Antibody mutants against a Streptosporangiales STAS domain

The target was a STAS domain-containing protein from Streptosporangiales, possibly a single domain of the full protein. Its site was a mostly helical surface with adjoining loops, mixing hydrophobic and charged side chains.

Target sequence: MLVAERKDVPDFQRTWAVIALGGSLDEATVDQVEREIQQLGGAGARLIVDVSELHFLDDFGVDMLVLLAHHMHRQGGLMALTDRRGHMRQILGEAGLEGLLPLFGTVAEAMRGLEG

Starting antibody Fv: VH: QVQLVQSGAEVKKPGASVKVSCKASGYNFEFYFIHWVRQAPGQGLEWMGRILPFPAFIKYAPRLQDRVTMTRDTSTSTVYMELSSLRSEDTAVYYCARGRRITSASRAYWGQGTTVTVSS VL: DVVMTQSPLSLPVTLGQPASISCKSSQSLVSIFGVRRLNWFQQRPGQSPRRLIYENSKRSSGVPDRFSGSGSGTDFTLKISRVEAEDVGVYYCMQNVQLPLTFGQGTRLEIK

Predicted starting complex, target first:
């Protein structure tokens, strides 16, 4: 189940977007998730994708996250993932992707990490 | 159609370096990892590392990280693998390969291979 | 490193007969999200390797349906239902669950 929302951040302008993903991110779902992210409109200069409720992820799902990070990079923006469970850290570490997809435990930590 | 075309065979002496190129065509070069894999005569395959052209993001096999350097030139859609301090056991065919998907390590497209011979 | 062990290392087969190649890994190849990260490659004499199977059981485009992959956890099998002359070559399994990526030793398939 996709749950997405946009939030205003009082101290750093309205450049944040916070998106929560739940359920599965895989071959069957990535196109819908990508469309829903685009429908949120101007994603701003900073994007946080919370995957704390994600319980399935295949290569198509990882590809979509990397593509999203790539698009943010080209726009001069920033992207981070958050995962309270720590599962994504293991997958990114084993695949050698930690340097490409910054990961934090909570949205608050990610917001502080992206303030720089 | 995706194509990976590698540079020609090389003969090197121990202690020298070799730089093998892999020119990519038929896809968006910047978005896909390219892997390097080698195969010694009569032996199996050994993964050497991978590179993502943009942003430049590289991982090396731990056994080789002190001697291997991977680079790319986005203007020519070409990646390079350089192996230094060559030894006779580095004699092998060197392949570049790309996955079907951006992050997939299940390499579906392979270059033709580059034979590197290290002999005195 | 994940160690990949193939058996047999040499496999003589009569044309038209089935063939089966085993691959065992030193640890589970199932990601924490349930994806099986096992691949099979074929290398014909004098050619670059080509991928046959990815994610344990999915055939790459252009691979005949006589090739199939199965297995779970740490034990995997490549089957060829009816061996043809063009199937001669060396077959490798490979894991992509973690870096470094590692291959089995190879199984040489020959027509007897």
């Amino acid at each position: 189940m996709l749950v997405a929302e946009r939030k205003d951040v009082p101290d750093f302008q309205r450049t944040w977007a916070v998106i929560a993903l739940g359920g599965s991110l895989d071959e069957a779902t990535v196109d819908q998730v990508e469309r829903e992210i685009q429908q949120l409109g101007g994603a701003g200069a900073r994007l946080i994708v919370d995957v704390s409720e994600l319980h399935f992820l295949d290569d198509f799902g990882v590809d979509m996250l990397v593509l999203l990070a790539h698009h943010m990079h080209r726009q001069g923006g920033l992207m981070a993932l958050t995962d309270r469970r720590g599962h994504m850290r293991q997958i990114l570490g084993e695949a050698g992707l930690e340097g490409l997809l910054p990961l934090f435990g909570t949205v608050a930590e990610a917001m502080r990490g992206l303030e720089g | 159609q995706v194509q990976l075309v590698q540079s020609g065979a090389e003969v090197k002496k121990p202690g020298a370096s070799v730089k093998v190129s892999c020119k990519a065509s038929g896809y968006n070069f910047e978005f896909y990892f390219i892997h390097w894999v080698r195969q010694a005569p009569g032996q199996g395959l050994e993964w050497m590392g991978r590179i993502l052209p943009f942003p430049a993001f590289i991982k090396y096999a731990p056994r080789l990280q002190d001697r291997v350097t991977m680079t790319r030139d986005t203007s020519t859609s070409t990646v390079y693998m350089e192996l230094s301090s060559l030894r006779s056991e580095d004699t092998a065919v060197y392949y570049c390969a790309r996955g079907r998907r951006i992050t997939s390590a299940s390499r579906a497209y392979w270059g033709q291979g580059t034979t590197v011979t290290v002999s005195s | 490193d994940v160690v990949m062990t193939q058996s047999p290392l040499s496999l003589p087969v009569t044309l038209g007969q089935p063939a089966s190649i085993s691959c065992k890994s030193s640890q589970s190849l199932v990601s924490i999200f349930g994806v099986r990260r096992l691949n099979w490659f074929q290398q014909r004499p004098g050619q670059s390797p080509r991928r046959l199977i990815y994610e344990n059981s999915k055939r790459s485009s252009g691979v005949p349906d006589r090739f199939s992959g199965s297995g779970s956890g740490t034990d995997f099998t490549l089957k060829i239902s009816r061996v043809e002359a063009e199937d001669v070559g060396v077959y490798y399994c490979m894991q992509n669950v973690q870096l470094p990526l590692t291959f089995g030793q190879g199984t040489r398939l020959e027509i007897k």

Nothing was assayed, so every structure and every effect on binding is a model's prediction. Antibody residues are marked HC or LC for the heavy or light chain, and unmarked residues belong to the target. Numbering runs sequentially along each chain and follows no antibody scheme. Each mutant was made from, and compared with, the baseline, meaning the best design up to that point.

The first mutant was HC F57S/S104T. HC Phe57 lay against the target loop at Gly96, Leu97, Gly99 and Leu100, while HC Ser104 had no steady partner. When introduced into this binder, the pair was predicted to impair binding. The complex could not be modelled reliably. Losing the ring's broad contact was the likelier cause, although the mutations were not tested separately.

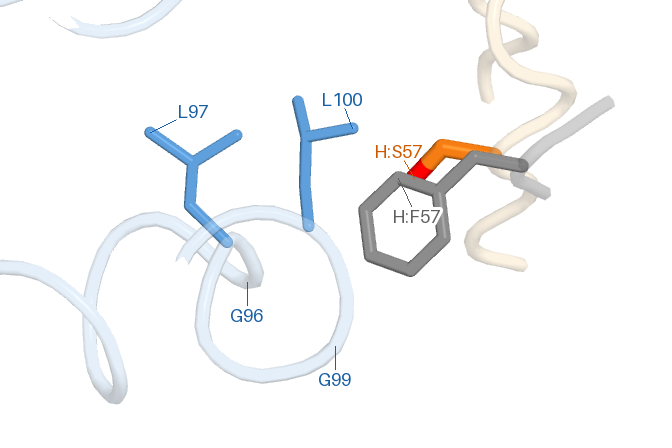
HC F57S overlaid on the baseline pose near Gly96, Leu97, Gly99 and Leu100, with the old side chain gray, the new one orange and target residues blue. These views use one predicted model apiece and draw its polar contacts as dashes; the discussion ignores those that don't recur across predictions.

HC L52V shortened a CDR-H2 side chain that rested on Leu100. This variant was predicted to be strongly affinity-lowering, and it gave no dependable pose. Valine branches closer to the backbone and probably fell short of the target leucine.

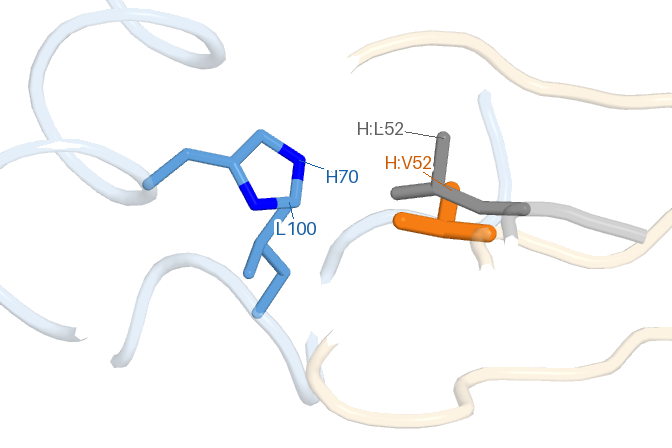
HC L52V beside His70 and Leu100.

In HC P55Y/T103H, the original proline also touched Leu100, and the threonine just grazed Asp59. With the binder carrying both mutations, its predicted affinity fell steeply. No trustworthy complex emerged. Either larger ring might have crowded the interface, and removing proline might have loosened CDR-H2.

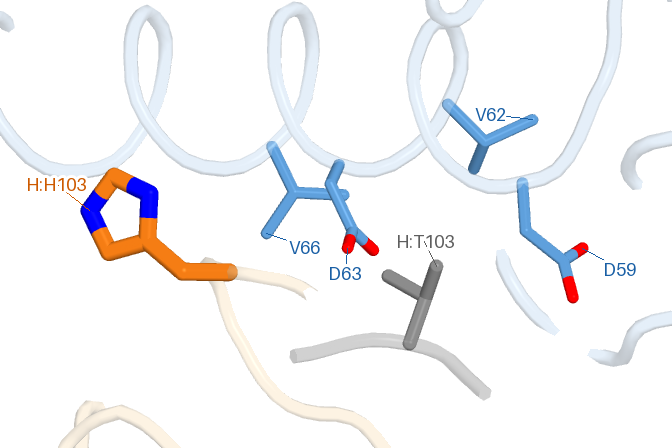
HC T103H overlaid on the baseline pose near Asp59, Val62, Asp63 and Val66.

LC V35K replaced a CDR-L1 valine that sat against Phe56 and Asp58. As a result, computed affinity decreased sharply, and the antibody could not be placed with confidence. Despite the nearby aspartate, a long, charged side chain apparently could not stand in for a compact nonpolar one.

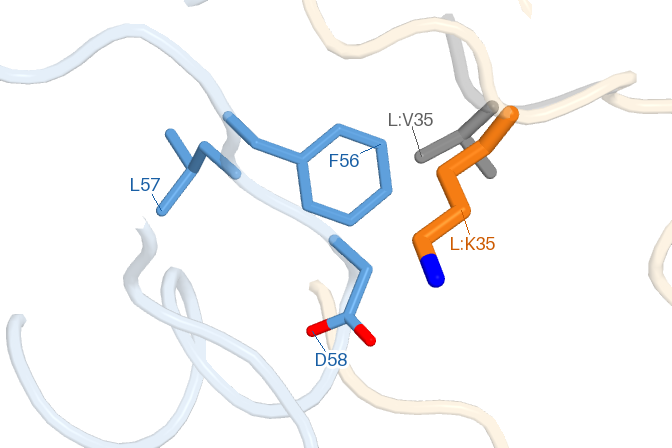
LC V35K overlaid on the baseline pose near Phe56, Leu57 and Asp58.

HC R50L/I102E changed an arginine hydrogen-bonded to the backbone of Ala95 and Gly96, and an isoleucine touching Asp63. Introduced together, they severely impaired predicted binding and left the pose uncertain. Leucine cannot make those side-chain hydrogen bonds, and glutamate would put one acid beside another, so either could have been responsible.

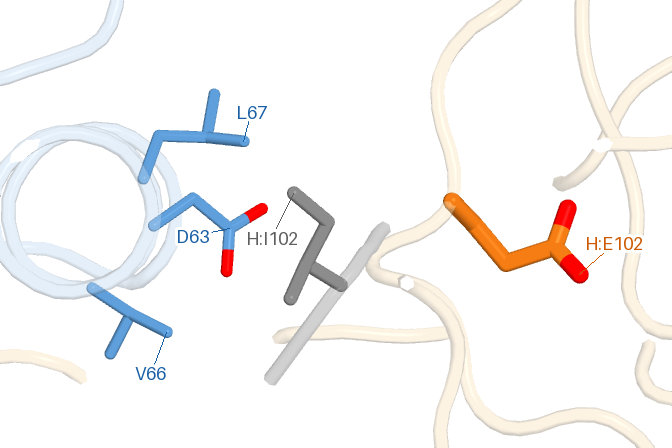
HC I102E overlaid on the baseline pose near Asp63, Val66 and Leu67.

LC R37G/E55R altered two neighbours of Asp59: LC Arg37 formed a salt bridge with it, while LC Glu55 held a like charge close by. The variant came out as affinity-lowering in the prediction, without a convincing pose. An arginine at LC position 55 seemingly did not make up for the one removed. The starting design remained the baseline.

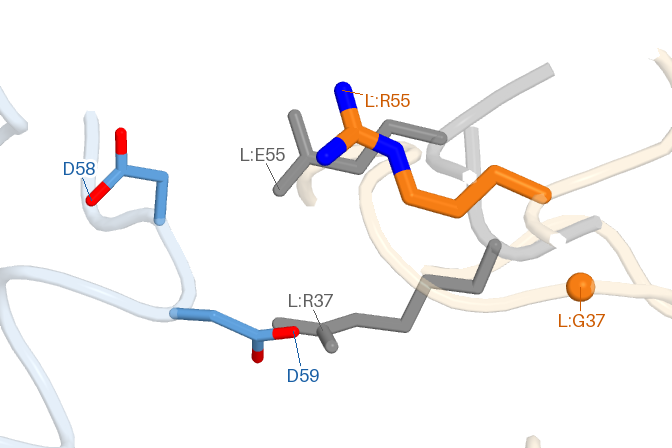
LC R37G/E55R beside Asp58 and Asp59.

LC I32V trimmed one carbon from a side chain lying against His87 and Ile91. With valine in place, predicted affinity rose, and this mutant became the baseline. Valine touched the same two residues, so the contacts did not explain the gain.

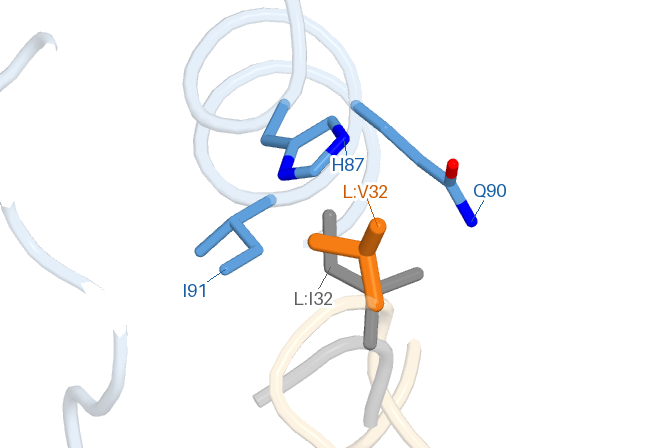
LC I32V beside His87, Gln90 and Ile91.

HC F31T replaced a CDR-H1 ring that, in this baseline, met Leu67 and His70. Modelled affinity increased greatly as a result, and the mutation was carried forward. Threonine kept both partners, and HC Arg100 gained a contact with Phe60. Perhaps the smaller residue let the heavy-chain loops settle more comfortably against the helix.

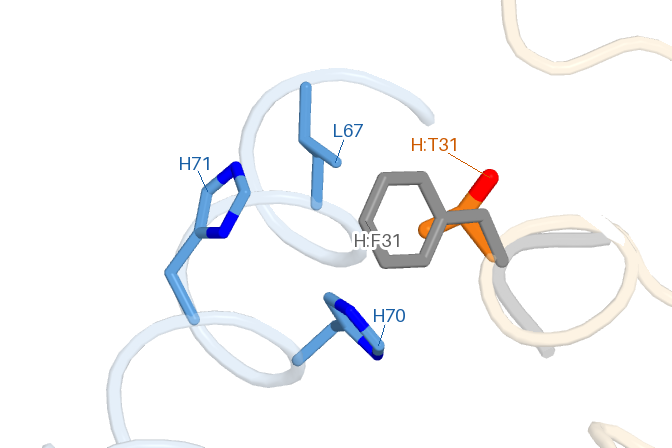
HC F31T beside Leu67, His70 and His71.

LC F33N exchanged a ring nestled among His55, Phe56, Leu57 and Ile91 for a small amide. Once introduced, it impaired predicted binding and was set aside. Asparagine only brushed Leu57, Asp58 and Asp59. LC Val32 gained a backbone hydrogen bond to Glu94 but left His87, and LC Val35 lost Phe56 and Asp58. The ring probably helped seat the whole of CDR-L1.

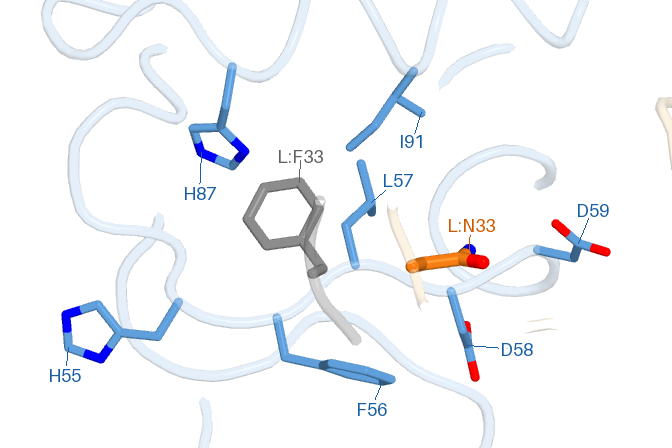
LC F33N with the stretch from His55 to Asp59, plus His87 and Ile91.

HC K59L changed a lysine that leaned on Gly96. The variant was predicted to be roughly affinity-preserving, and the baseline kept its lysine. Leucine still met Gly96, although HC Phe57 lost that contact and LC Phe33 picked up His87. The positive charge here appeared to matter little.

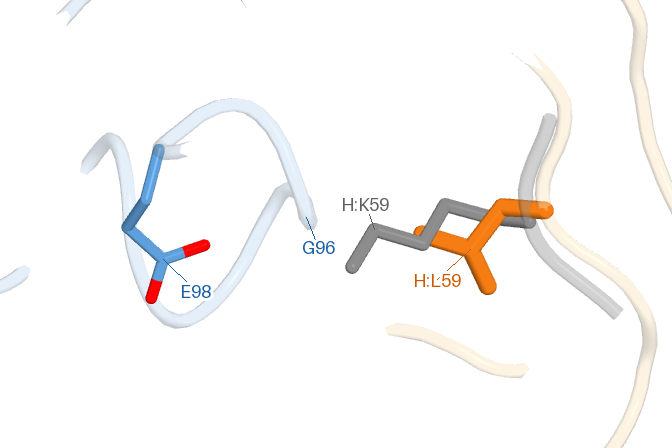
HC K59L beside Gly96 and Glu98.

HC E30D/LC R37E involved two salt bridges, from HC Glu30 to Arg74 and from LC Arg37 to Asp59. When the binder carried both mutations, its computed affinity fell, and neither was kept. HC Asp30 preserved its bridge, whereas LC Glu37 hydrogen-bonded to the backbone of Asp59 and brought like charges together. CDR-L1 contacts were rearranged, while HC Phe33 lost Leu97 and HC Leu52 lost Leu100. The charge reversal was the more plausible culprit, though it was not isolated.

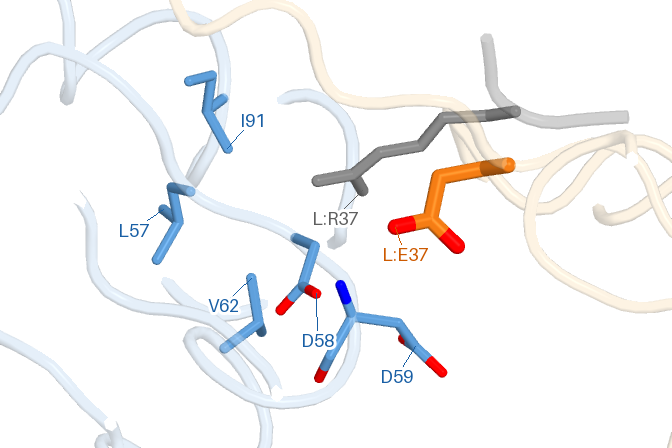
LC R37E beside Leu57, Asp58, Asp59, Val62 and Ile91.

HC I102P/R107L lay within CDR-H3. HC Ile102 by then touched Asp59 and Asp63, with a backbone hydrogen bond to the latter, while HC Arg107 had no consistent contact. As a result of the pair, predicted affinity increased, and both entered the baseline. The pose shifted, with proline against Asp63 and Leu67 and HC Leu107 still lacking a steady partner. HC Arg101 gained packing against Asp59 and Phe60 and a salt bridge to Asp59. In exchange, HC Arg100 left Phe60, LC Val32 left His87 and LC Phe33 left His55. Proline may have shaped the loop to present HC Arg101, but the credit could not be assigned to either mutation alone.

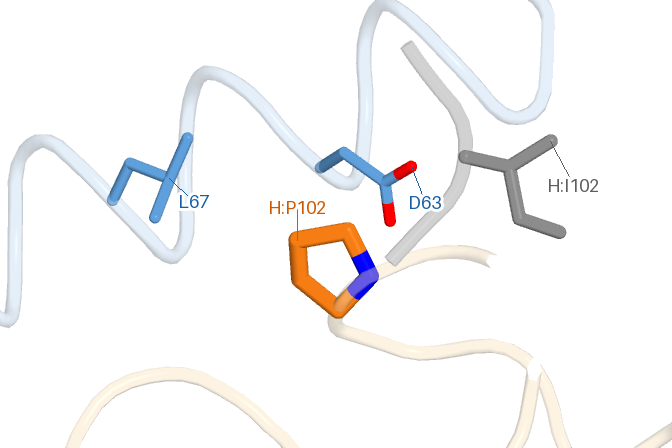
HC I102P beside Asp63 and Leu67, with the earlier binder overlaid on the mutant's pose.

HC L52F/P102K enlarged the leucine on Leu100 and replaced the proline on Asp63 and Leu67. Introducing them impaired modelled binding, so the baseline stood. Both new residues kept those partners, the phenylalanine added Val66, and HC Thr103 reached Leu97, but HC Arg101 no longer packed against Asp59. A more flexible CDR-H3 or extra bulk in CDR-H2 might have outweighed the added contacts.

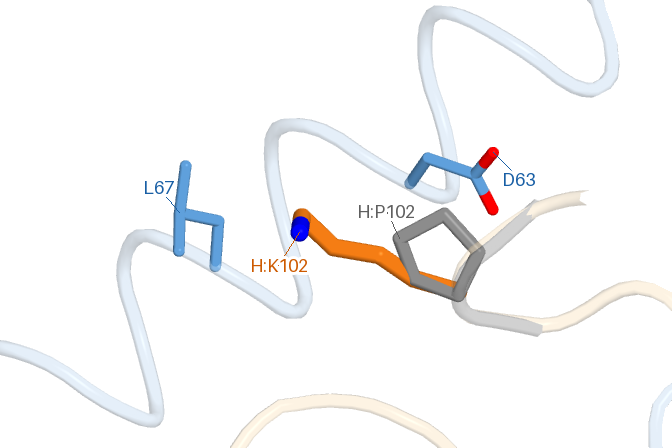
HC P102K beside Asp63 and Leu67.

In LC V32K/L99T, the valine had touched Gln90, Ile91 and Glu94, with a backbone hydrogen bond to Glu94, while the leucine only skimmed Gly96. This variant was predicted to be strongly affinity-lowering and was dropped. Lysine met His87 and Ile91 without that hydrogen bond, and threonine scarcely reached Glu94. HC Thr103 gained packing against Asp63 and LC Phe33 traded Asp58 for Phe56, while HC Leu52 lost Leu100 and HC Phe57 lost Gly96. The long lysine may have disturbed the fit of both chains, though the threonine could have contributed.

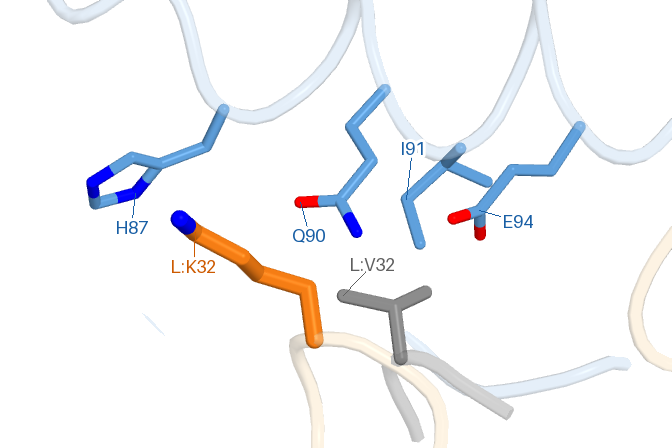
LC V32K beside His87, Gln90, Ile91 and Glu94.

The best design overall carried HC F31T/I102P/R107L and LC I32V. It was predicted to bind far better than the start, with a confidently modelled interface.

Final design: VH: QVQLVQSGAEVKKPGASVKVSCKASGYNFETYFIHWVRQAPGQGLEWMGRILPFPAFIKYAPRLQDRVTMTRDTSTSTVYMELSSLRSEDTAVYYCARGRRPTSASLAYWGQGTTVTVSS VL: DVVMTQSPLSLPVTLGQPASISCKSSQSLVSVFGVRRLNWFQQRPGQSPRRLIYENSKRSSGVPDRFSGSGSGTDFTLKISRVEAEDVGVYYCMQNVQLPLTFGQGTRLEIK

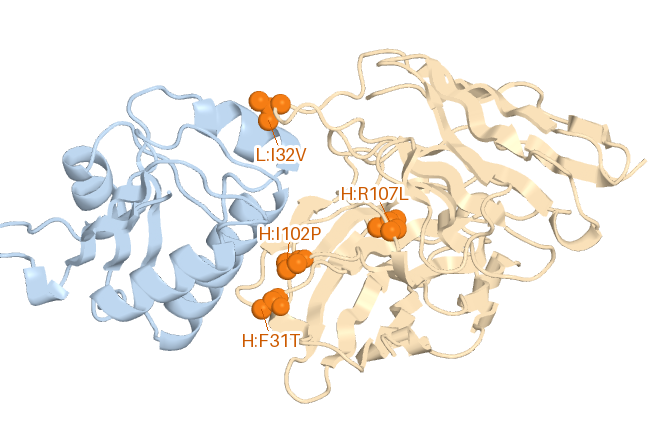
The final complex, with the target pale blue, the antibody pale orange and the side chains that differ from the start as orange spheres.

Taken together, the predictions favored hydrophobic cover for the target loop from Gly96 to Leu100, supplied by HC Phe33, HC Leu52, HC Pro55 and HC Phe57, with HC Arg50 bonding to the backbone of Ala95 and Gly96. They also favored an aromatic ring at LC position 33, between Leu57 and Ile91. Complementary charges completed the interface: LC Arg37 and HC Arg101 faced Asp59, HC Arg101 also reached Asp63, and HC Glu30 met Arg74. Compact residues suited the helical surfaces, namely threonine at HC position 31, valine at LC position 32 and, alongside HC Leu107, proline at HC position 102.

The clearest things to avoid, according to the single mutants, were shortening HC Leu52, placing lysine at LC position 35, swapping LC Phe33 for a small polar residue and keeping a bulky ring at HC position 31. The double mutants argued more tentatively against acids near Asp59 or Asp63, lysine at LC position 32, and the loss of HC Phe57 or HC Pro55.